Target, a CDGSH-type zinc finger domain protein from Planctomycetia: MNSQVDLLQTQPQMNEVIIRTRENGPLVITGPVTIIDHQYSRFDLPPGKNIALCRCGASQNKPFCDGAHRQCGFIATELATGHNSPDASH

Starting binder, an antibody Fv: VH: EVQLVESGGGVVQPGGSLRLSCAASGFTISSLNTHWVRQAPGKGLEWVSVIKGSSGSTYYADSVKGRFSISRDDSKNSLYLQMNSLRTEDTALYYCAKEEWLKVPGDDYYALIILVWGQGTTVTVSS VL: QSVLTQPPSASGTPGQRVTISCSGSSSKTAALPVNWYQQLPGTAPKLLIYSNSYRRSGVPDRFSGSKSGTSASLAISGLQSEDEADYYCAARIPNNRIVFGGGTKLTVL

The site consists largely of target loops. Heavy-chain CDR-H3 lies across target L45, P46, P47 and F64 and reaches N50, N61 and the region around C65. Heavy-chain S54 hydrogen-bonds to target D44, while the light chain meets target Q60. Numbering is sequential along each chain and follows no antibody convention. All structures and binding effects described here are computed, and none is measured.

## Mutant 1: light-chain P94->D

Light-chain P94, in CDR-L3, has no lasting contact with the target. In this binder, P94->D is predicted to boost binding, and the mutant becomes the working design.

The backbone of D94 hydrogen-bonds to target Q60, and light-chain N95 pairs its backbone with that of Q60. Removing the proline ring frees an amide and relaxes the loop, which probably allows this fit. Heavy-chain D108 also gains target V28, while heavy-chain Y109 trades target P26 and H69 for D66.

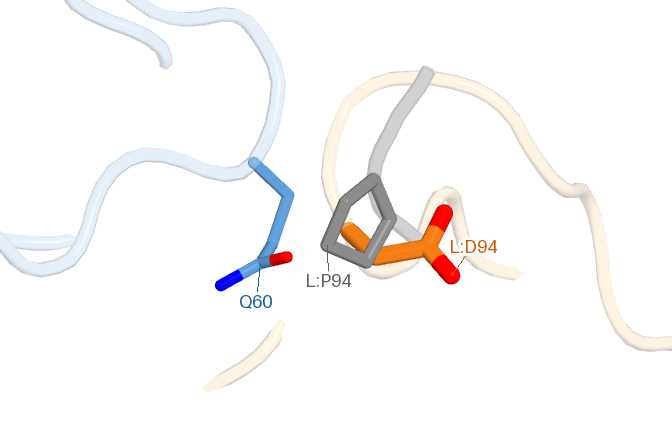
Light-chain P94->D beside target Q60, with the old side chain gray, the new one orange and the target blue. These views use one predicted model apiece and draw its polar contacts as dashes; only those that persist from model to model count as bonds in the text.

## Mutant 2: heavy-chain D108->E, light-chain V34->I

Heavy-chain D108 forms a salt bridge with target R22 and rests on V28; light-chain V34 makes no regular contact. The pair of substitutions is a predicted gain for binding and is carried forward.

E108 keeps both contacts and adds a salt bridge to target R20, and heavy-chain W101 gains a hydrogen bond to the backbone of target L45. An extra methylene plausibly lets the carboxylate reach both arginines. I34 stays out of contact, though an indirect contribution remains possible.

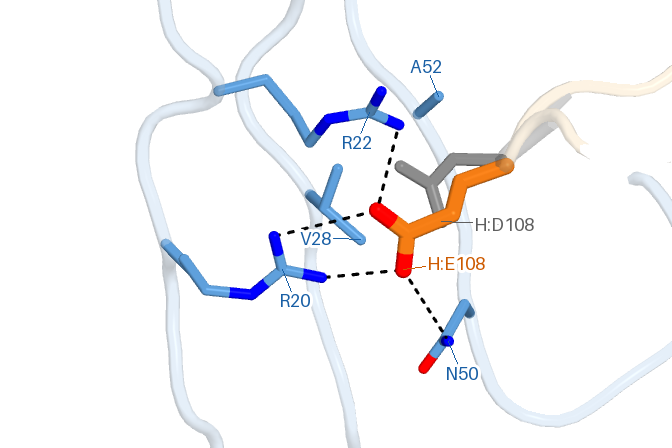
Heavy-chain D108->E with target R20, R22, V28, N50 and A52.

## Mutant 3: heavy-chain W101->F, light-chain R92->G

Heavy-chain W101 covers target L45, P46, P47 and F64 and hydrogen-bonds to the L45 backbone. Light-chain R92 leans on target Q60 and N61. Computationally, the mutant binds far less favorably than the working design and is set aside.

No reliable bound arrangement emerges, so new contacts cannot be described. Phenylalanine lacks the breadth and the NH of an indole, and glycine removes a side chain while loosening CDR-L3. Either could be responsible.

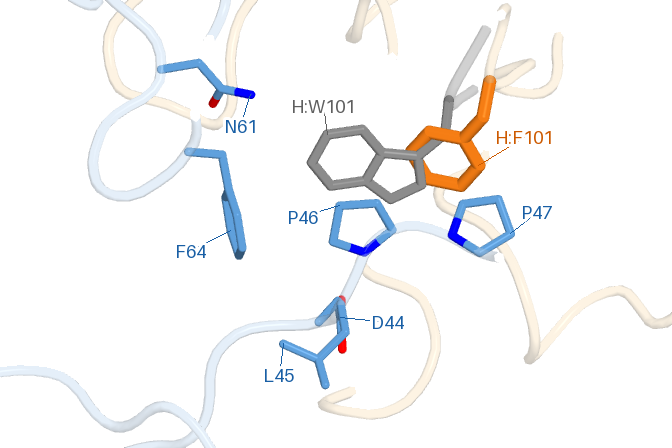
Heavy-chain W101->F with target D44, L45, P46, P47, N61 and F64.

## Mutant 4: heavy-chain S31->N/L32->A/N33->Q

These three CDR-H1 residues only graze target D44. With the substitutions, the modelled hold on the target is essentially unchanged, and the working design stands.

None of the new side chains keeps a contact, and heavy-chain W101 loses its hydrogen bond to target L45. At this stage the three positions appear to contribute little.

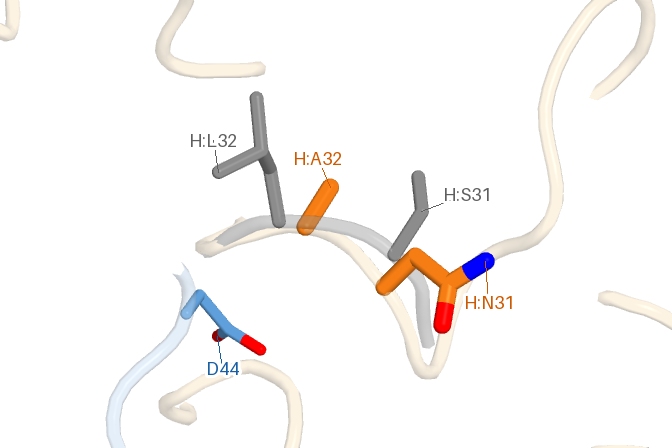
Heavy-chain S31->N/L32->A near target D44.

## Mutant 5: light-chain N95->K

Light-chain N95 pairs backbones with target Q60, and both packs against N61 and K62 and hydrogen-bonds to their backbones. Once N95->K is made, the binder is expected to grip far more loosely than the working design, so the substitution is dropped.

K95 retains only a backbone hydrogen bond to Q60, and light-chain R92 leaves target N61. A short amide seems well matched to the exposed backbone of this loop. Lysine cannot reproduce that geometry and brings positive charge near target K62.

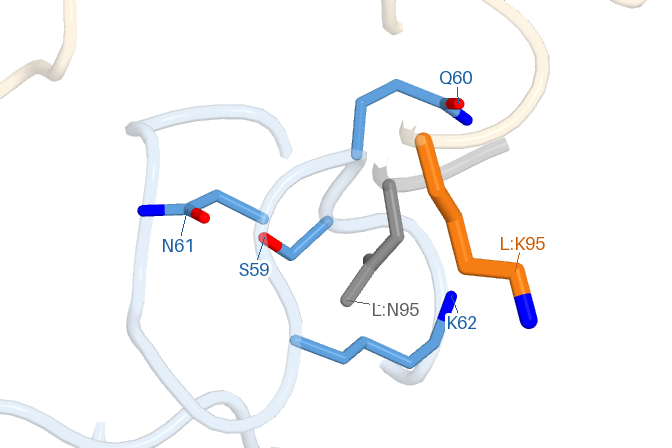
Light-chain N95->K with target S59, Q60, N61 and K62.

## Mutant 6: heavy-chain D107->W, light-chain N52->Q

Heavy-chain D107 forms a salt bridge with target R70, and light-chain N52 brushes target Q71. Together, the substitutions are predicted to be detrimental to binding and are not kept.

W107 spreads over target R22, H69 and R70, while Q52 remains marginal. The added packing probably fails to repay the lost charge pair in this arginine-rich region.

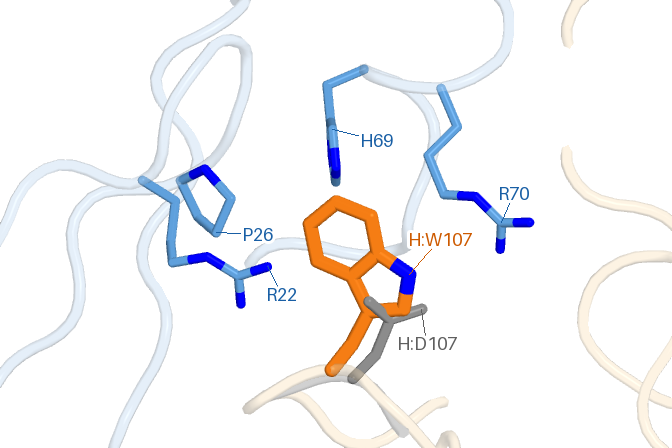
Heavy-chain D107->W with target R22, P26, H69 and R70.

## Mutant 7: light-chain P33->Y

Light-chain P33, in CDR-L1, sits against target D66. In this binder, P33->Y sharply reduces predicted binding, and proline stays.

Y33 touches target D66, G67 and Q71 and hydrogen-bonds to the backbones of G67 and A68. Light-chain A31 and heavy-chain G53 gain backbone hydrogen bonds to target Q71 and D44, respectively. However, light-chain D94 loses its bond to target Q60, and N95 loses its bond to N61 and its packing on K62. The bulky ring may shift the binder, buying new contacts at the expense of more valuable ones in CDR-L3.

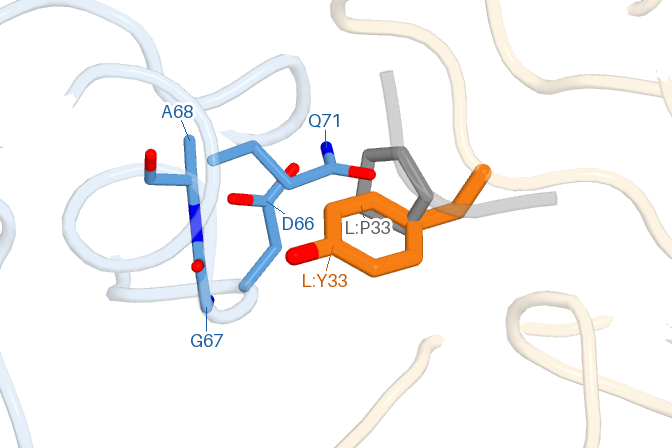
Light-chain P33->Y with target D66, G67, A68 and Q71.

## Mutant 8: heavy-chain Y109->R, light-chain L32->I/R92->S

Heavy-chain Y109 lies along target C65, D66 and G67. Light-chain L32 and R92 both touch target Q60, and R92 also meets N61. The combination is a computed loss for binding and is discarded.

R109 keeps C65 and D66 and hydrogen-bonds to the D66 backbone, but gives up G67. I32 still packs on Q60, whereas S92 hardly reaches it. Heavy-chain D107 gains a backbone bond to target R22, and light-chain A31 meets target A68 and Q71. Losing the flat ring or the long side chain at 92 may outweigh these additions.

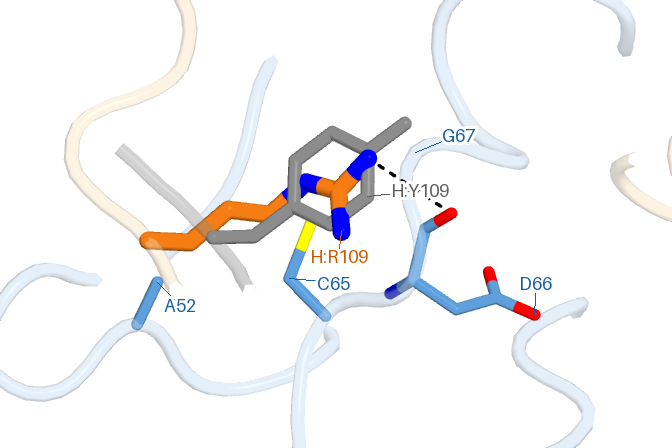
Heavy-chain Y109->R with target A52, C65, D66 and G67.

## Mutant 9: heavy-chain D107->E/I113->V

Heavy-chain D107 is paired with target R70, while I113 has no persistent contact. Computationally, the mutant binds more favorably than the working design and replaces it.

E107 preserves the salt bridge and also packs against R70; V113 stays clear of the target. Heavy-chain G53 gains a backbone bond to target D44, heavy-chain Y109 regains target H69, and light-chain A31 meets target A68. Unlike tryptophan, glutamate adds packing while keeping the charge, a likely explanation although V113 is not tested separately.

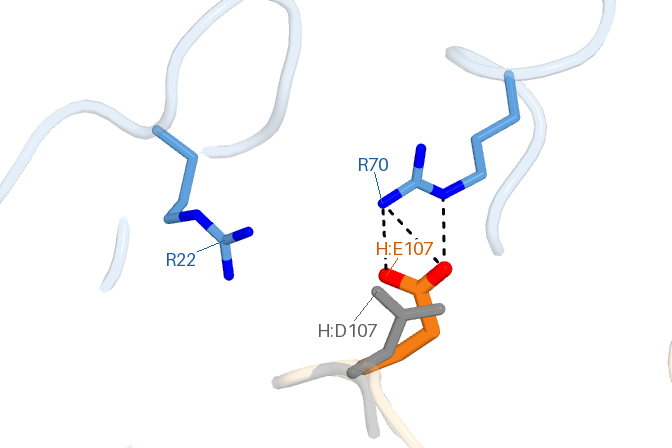
Heavy-chain D107->E with target R22 and R70.

## Mutant 10: heavy-chain Y109->F/Y110->F, light-chain D94->E

Heavy-chain Y109 covers target C65, D66, G67 and H69, and Y110 rests on target P46 and P47. Light-chain D94 bonds through its backbone to target Q60. With these substitutions, the modelled hold loosens, and none is retained.

F110 and E94 keep their predecessors' contacts, but F109 loses H69. Heavy-chain E107 stops packing on target R70, and light-chain N95 loses its backbone pairing with Q60 and its bond to target N61. The missing hydroxyls or the longer acid may disturb neighboring residues.

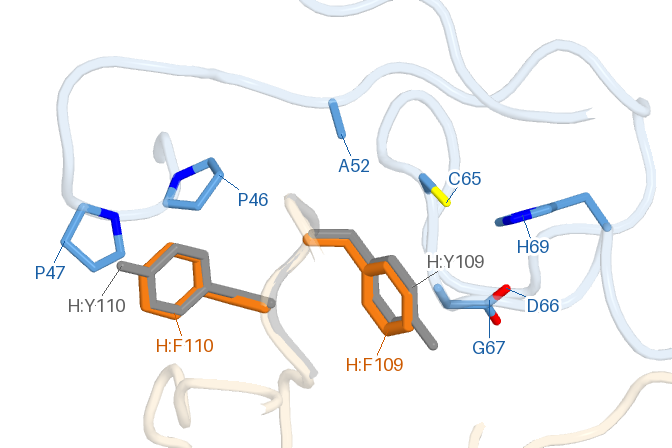
Heavy-chain Y109->F/Y110->F with target P46, P47, A52, C65, D66, G67 and H69.

## Mutant 11: heavy-chain E99->D/Y110->W, light-chain A30->K

Heavy-chain Y110 packs against target P46 and P47, and E99 makes no stable contact. Light-chain A30 skims target Q71. Once these substitutions are made, the binder is expected to grip more tightly, and it becomes the working design.

W110 keeps both prolines and adds a hydrogen bond to the P47 backbone. An indole suits this surface, offering a broad face for proline rings and an NH for a carbonyl. It is the likeliest contributor, since D99 and K30 gain no contacts, but it is not isolated. Light-chain R92 lets go of target Q60 and N61, suggesting those contacts are now dispensable.

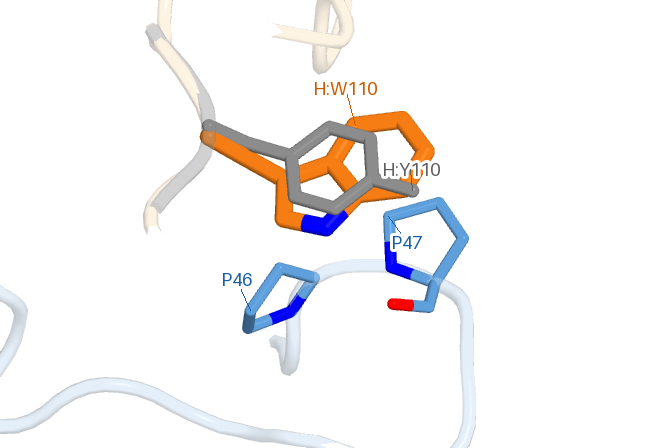
Heavy-chain Y110->W with target P46 and P47.

## Mutant 12: heavy-chain L32->I, light-chain D94->E

Heavy-chain L32 now packs against target D44, and light-chain D94 holds its backbone bond to target Q60. Applied together, the substitutions are predicted to impair binding and are rejected.

E94 keeps its bond, but I32 scarcely meets D44. Heavy-chain S54 loses target R42, W101 its bond to target L45, and L112 target N61, which light-chain R92 regains. Isoleucine's branching may fit less well here. Both mutants containing E94 fare worse, though neither tests it alone.

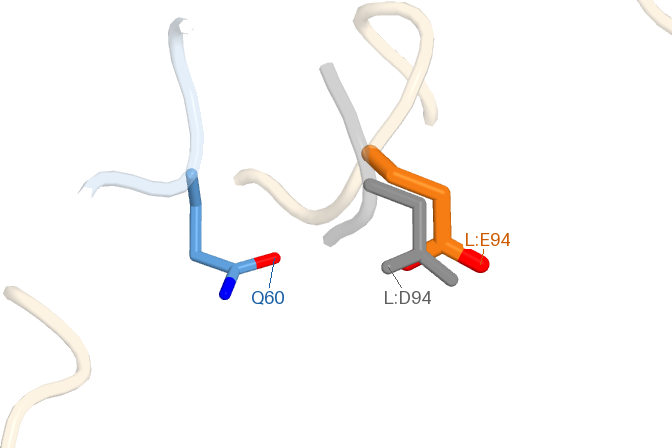
Light-chain D94->E beside target Q60.

## Mutant 13: heavy-chain L32->F/G53->E/L112->Q

Heavy-chain L32 packs on target D44, G53 bonds to D44 through its backbone, and L112 lies against target N61. In this binder, the three substitutions reduce predicted binding, so the working design remains.

F32 loses contact, Q112 hydrogen-bonds to N61, and E53 presses its negative charge close to D44. Light-chain R92 regains N61, but heavy-chain S54 loses target R42, W101 its bond to target L45, and E107 its packing on target R70. Crowding and repulsion at D44 are plausible causes.

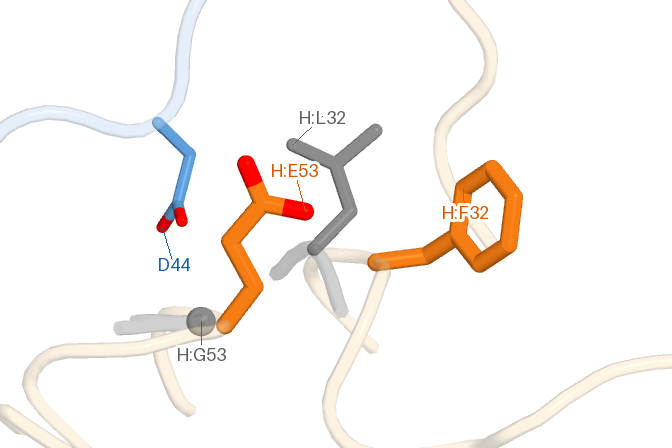
Heavy-chain L32->F/G53->E near target D44.

## Mutant 14: heavy-chain G53->H

Heavy-chain G53, in CDR-H2, contacts target D44 through a backbone hydrogen bond. G53->H is a predicted loss for binding and is not adopted.

H53 packs on D44 and hydrogen-bonds to it, but the backbone bond disappears. So do heavy-chain L32's contact with D44, S54's with target R42 and W101's bond to target L45. Histidine carries no negative charge, so bulk is the likelier problem it shares with glutamate: glycine seems to let the backbone approach closely.

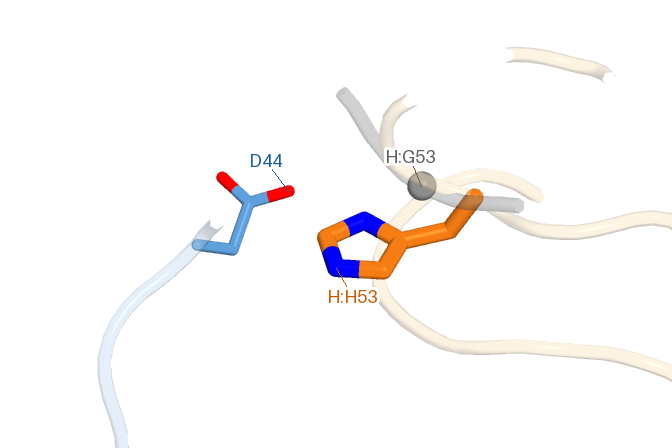
Heavy-chain G53->H beside target D44.

## Mutant 15: heavy-chain S54->A

Heavy-chain S54 touches target R42 and hydrogen-bonds to D44 through both backbone and hydroxyl. Computationally, the mutant binds comparably to the working design, which keeps serine.

A54 retains the R42 contact and the backbone bond. The hydroxyl apparently adds little, perhaps because water competes for its bond.

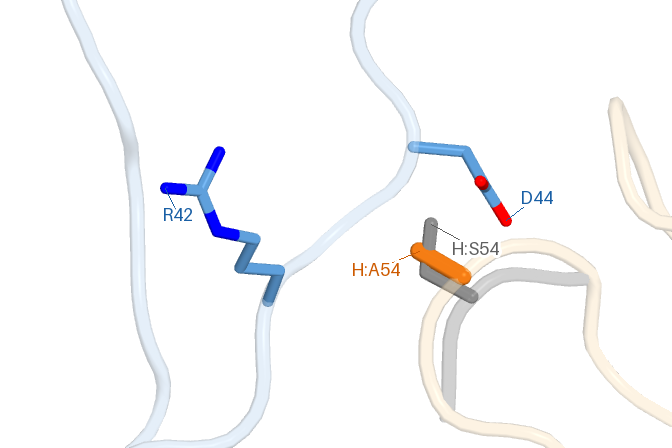
Heavy-chain S54->A with target R42 and D44.

## Mutant 16: light-chain K28->Y

Light-chain K28, in CDR-L1, has no consistent contact with the target. With K28->Y, the modelled hold stays about the same, and lysine is kept.

Y28 only brushes target Q60, so this position probably lies too far out to matter much.

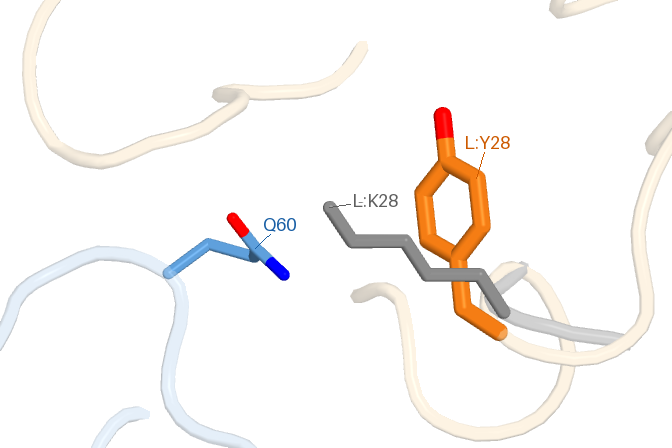
Light-chain K28->Y near target Q60.

## Mutant 17: heavy-chain L112->M

Heavy-chain L112 packs against target N61. Once L112->M is made, the binder is expected to grip about as tightly as the working design, which is left as it is.

M112 makes only glancing contact with N61, suggesting that close packing here contributes modestly.

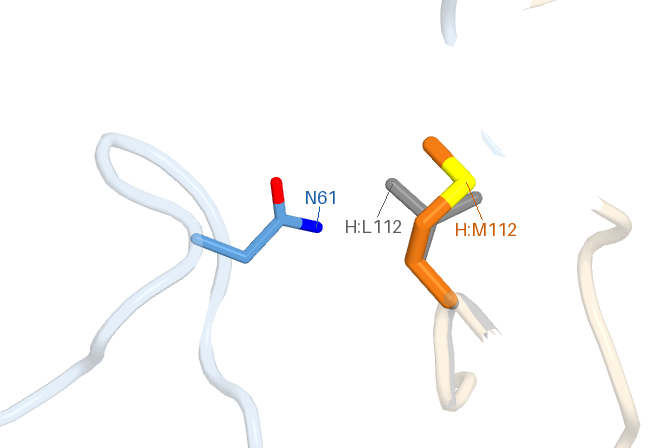
Heavy-chain L112->M beside target N61.

## What the target favors

The best design overall is mutant 11: VH: EVQLVESGGGVVQPGGSLRLSCAASGFTISSLNTHWVRQAPGKGLEWVSVIKGSSGSTYYADSVKGRFSISRDDSKNSLYLQMNSLRTEDTALYYCAKDEWLKVPGEEYWALVILVWGQGTTVTVSS VL: QSVLTQPPSASGTPGQRVTISCSGSSSKTKALPINWYQQLPGTAPKLLIYSNSYRRSGVPDRFSGSKSGTSASLAISGLQSEDEADYYCAARIDNNRIVFGGGTKLTVL

It carries heavy-chain E99->D/D107->E/D108->E/Y110->W/I113->V and light-chain A30->K/V34->I/P94->D. It is predicted to bind far better than the starting Fv, with a confidently modelled interface.

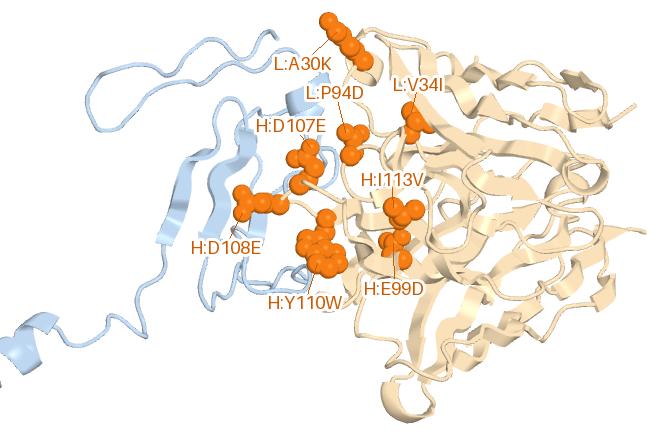
The final complex, with the target pale blue, the binder pale orange and side chains that differ from the start as orange spheres.

The predictions favor a CDR-H3 that combines acids and aromatics. Glutamates at heavy-chain 107 and 108 reach target R70 and the R20 and R22 pair. Tryptophans at 101 and 110 cover target P46 and P47 and bond to nearby backbone, while tyrosine at 109 lies along target C65 to H69. Most of these preferences rest on combined substitutions.

Single substitutions give firmer evidence elsewhere. The target's Q60 to K62 loop favors aspartate over proline at light-chain 94 and asparagine over lysine at 95. Target D44 favors close backbone contact, with glycine at heavy-chain 53 and either serine or alanine at 54. Light-chain 28 and heavy-chain 112 tolerate the single replacements tried.

The predictions argue against bulk at heavy-chain 53 or light-chain 33, an acid beside target D44, and giving up the charge that faces target R70. Above all, they disfavor added contacts that come at the cost of the CDR-L3 hydrogen bonds to the target backbone.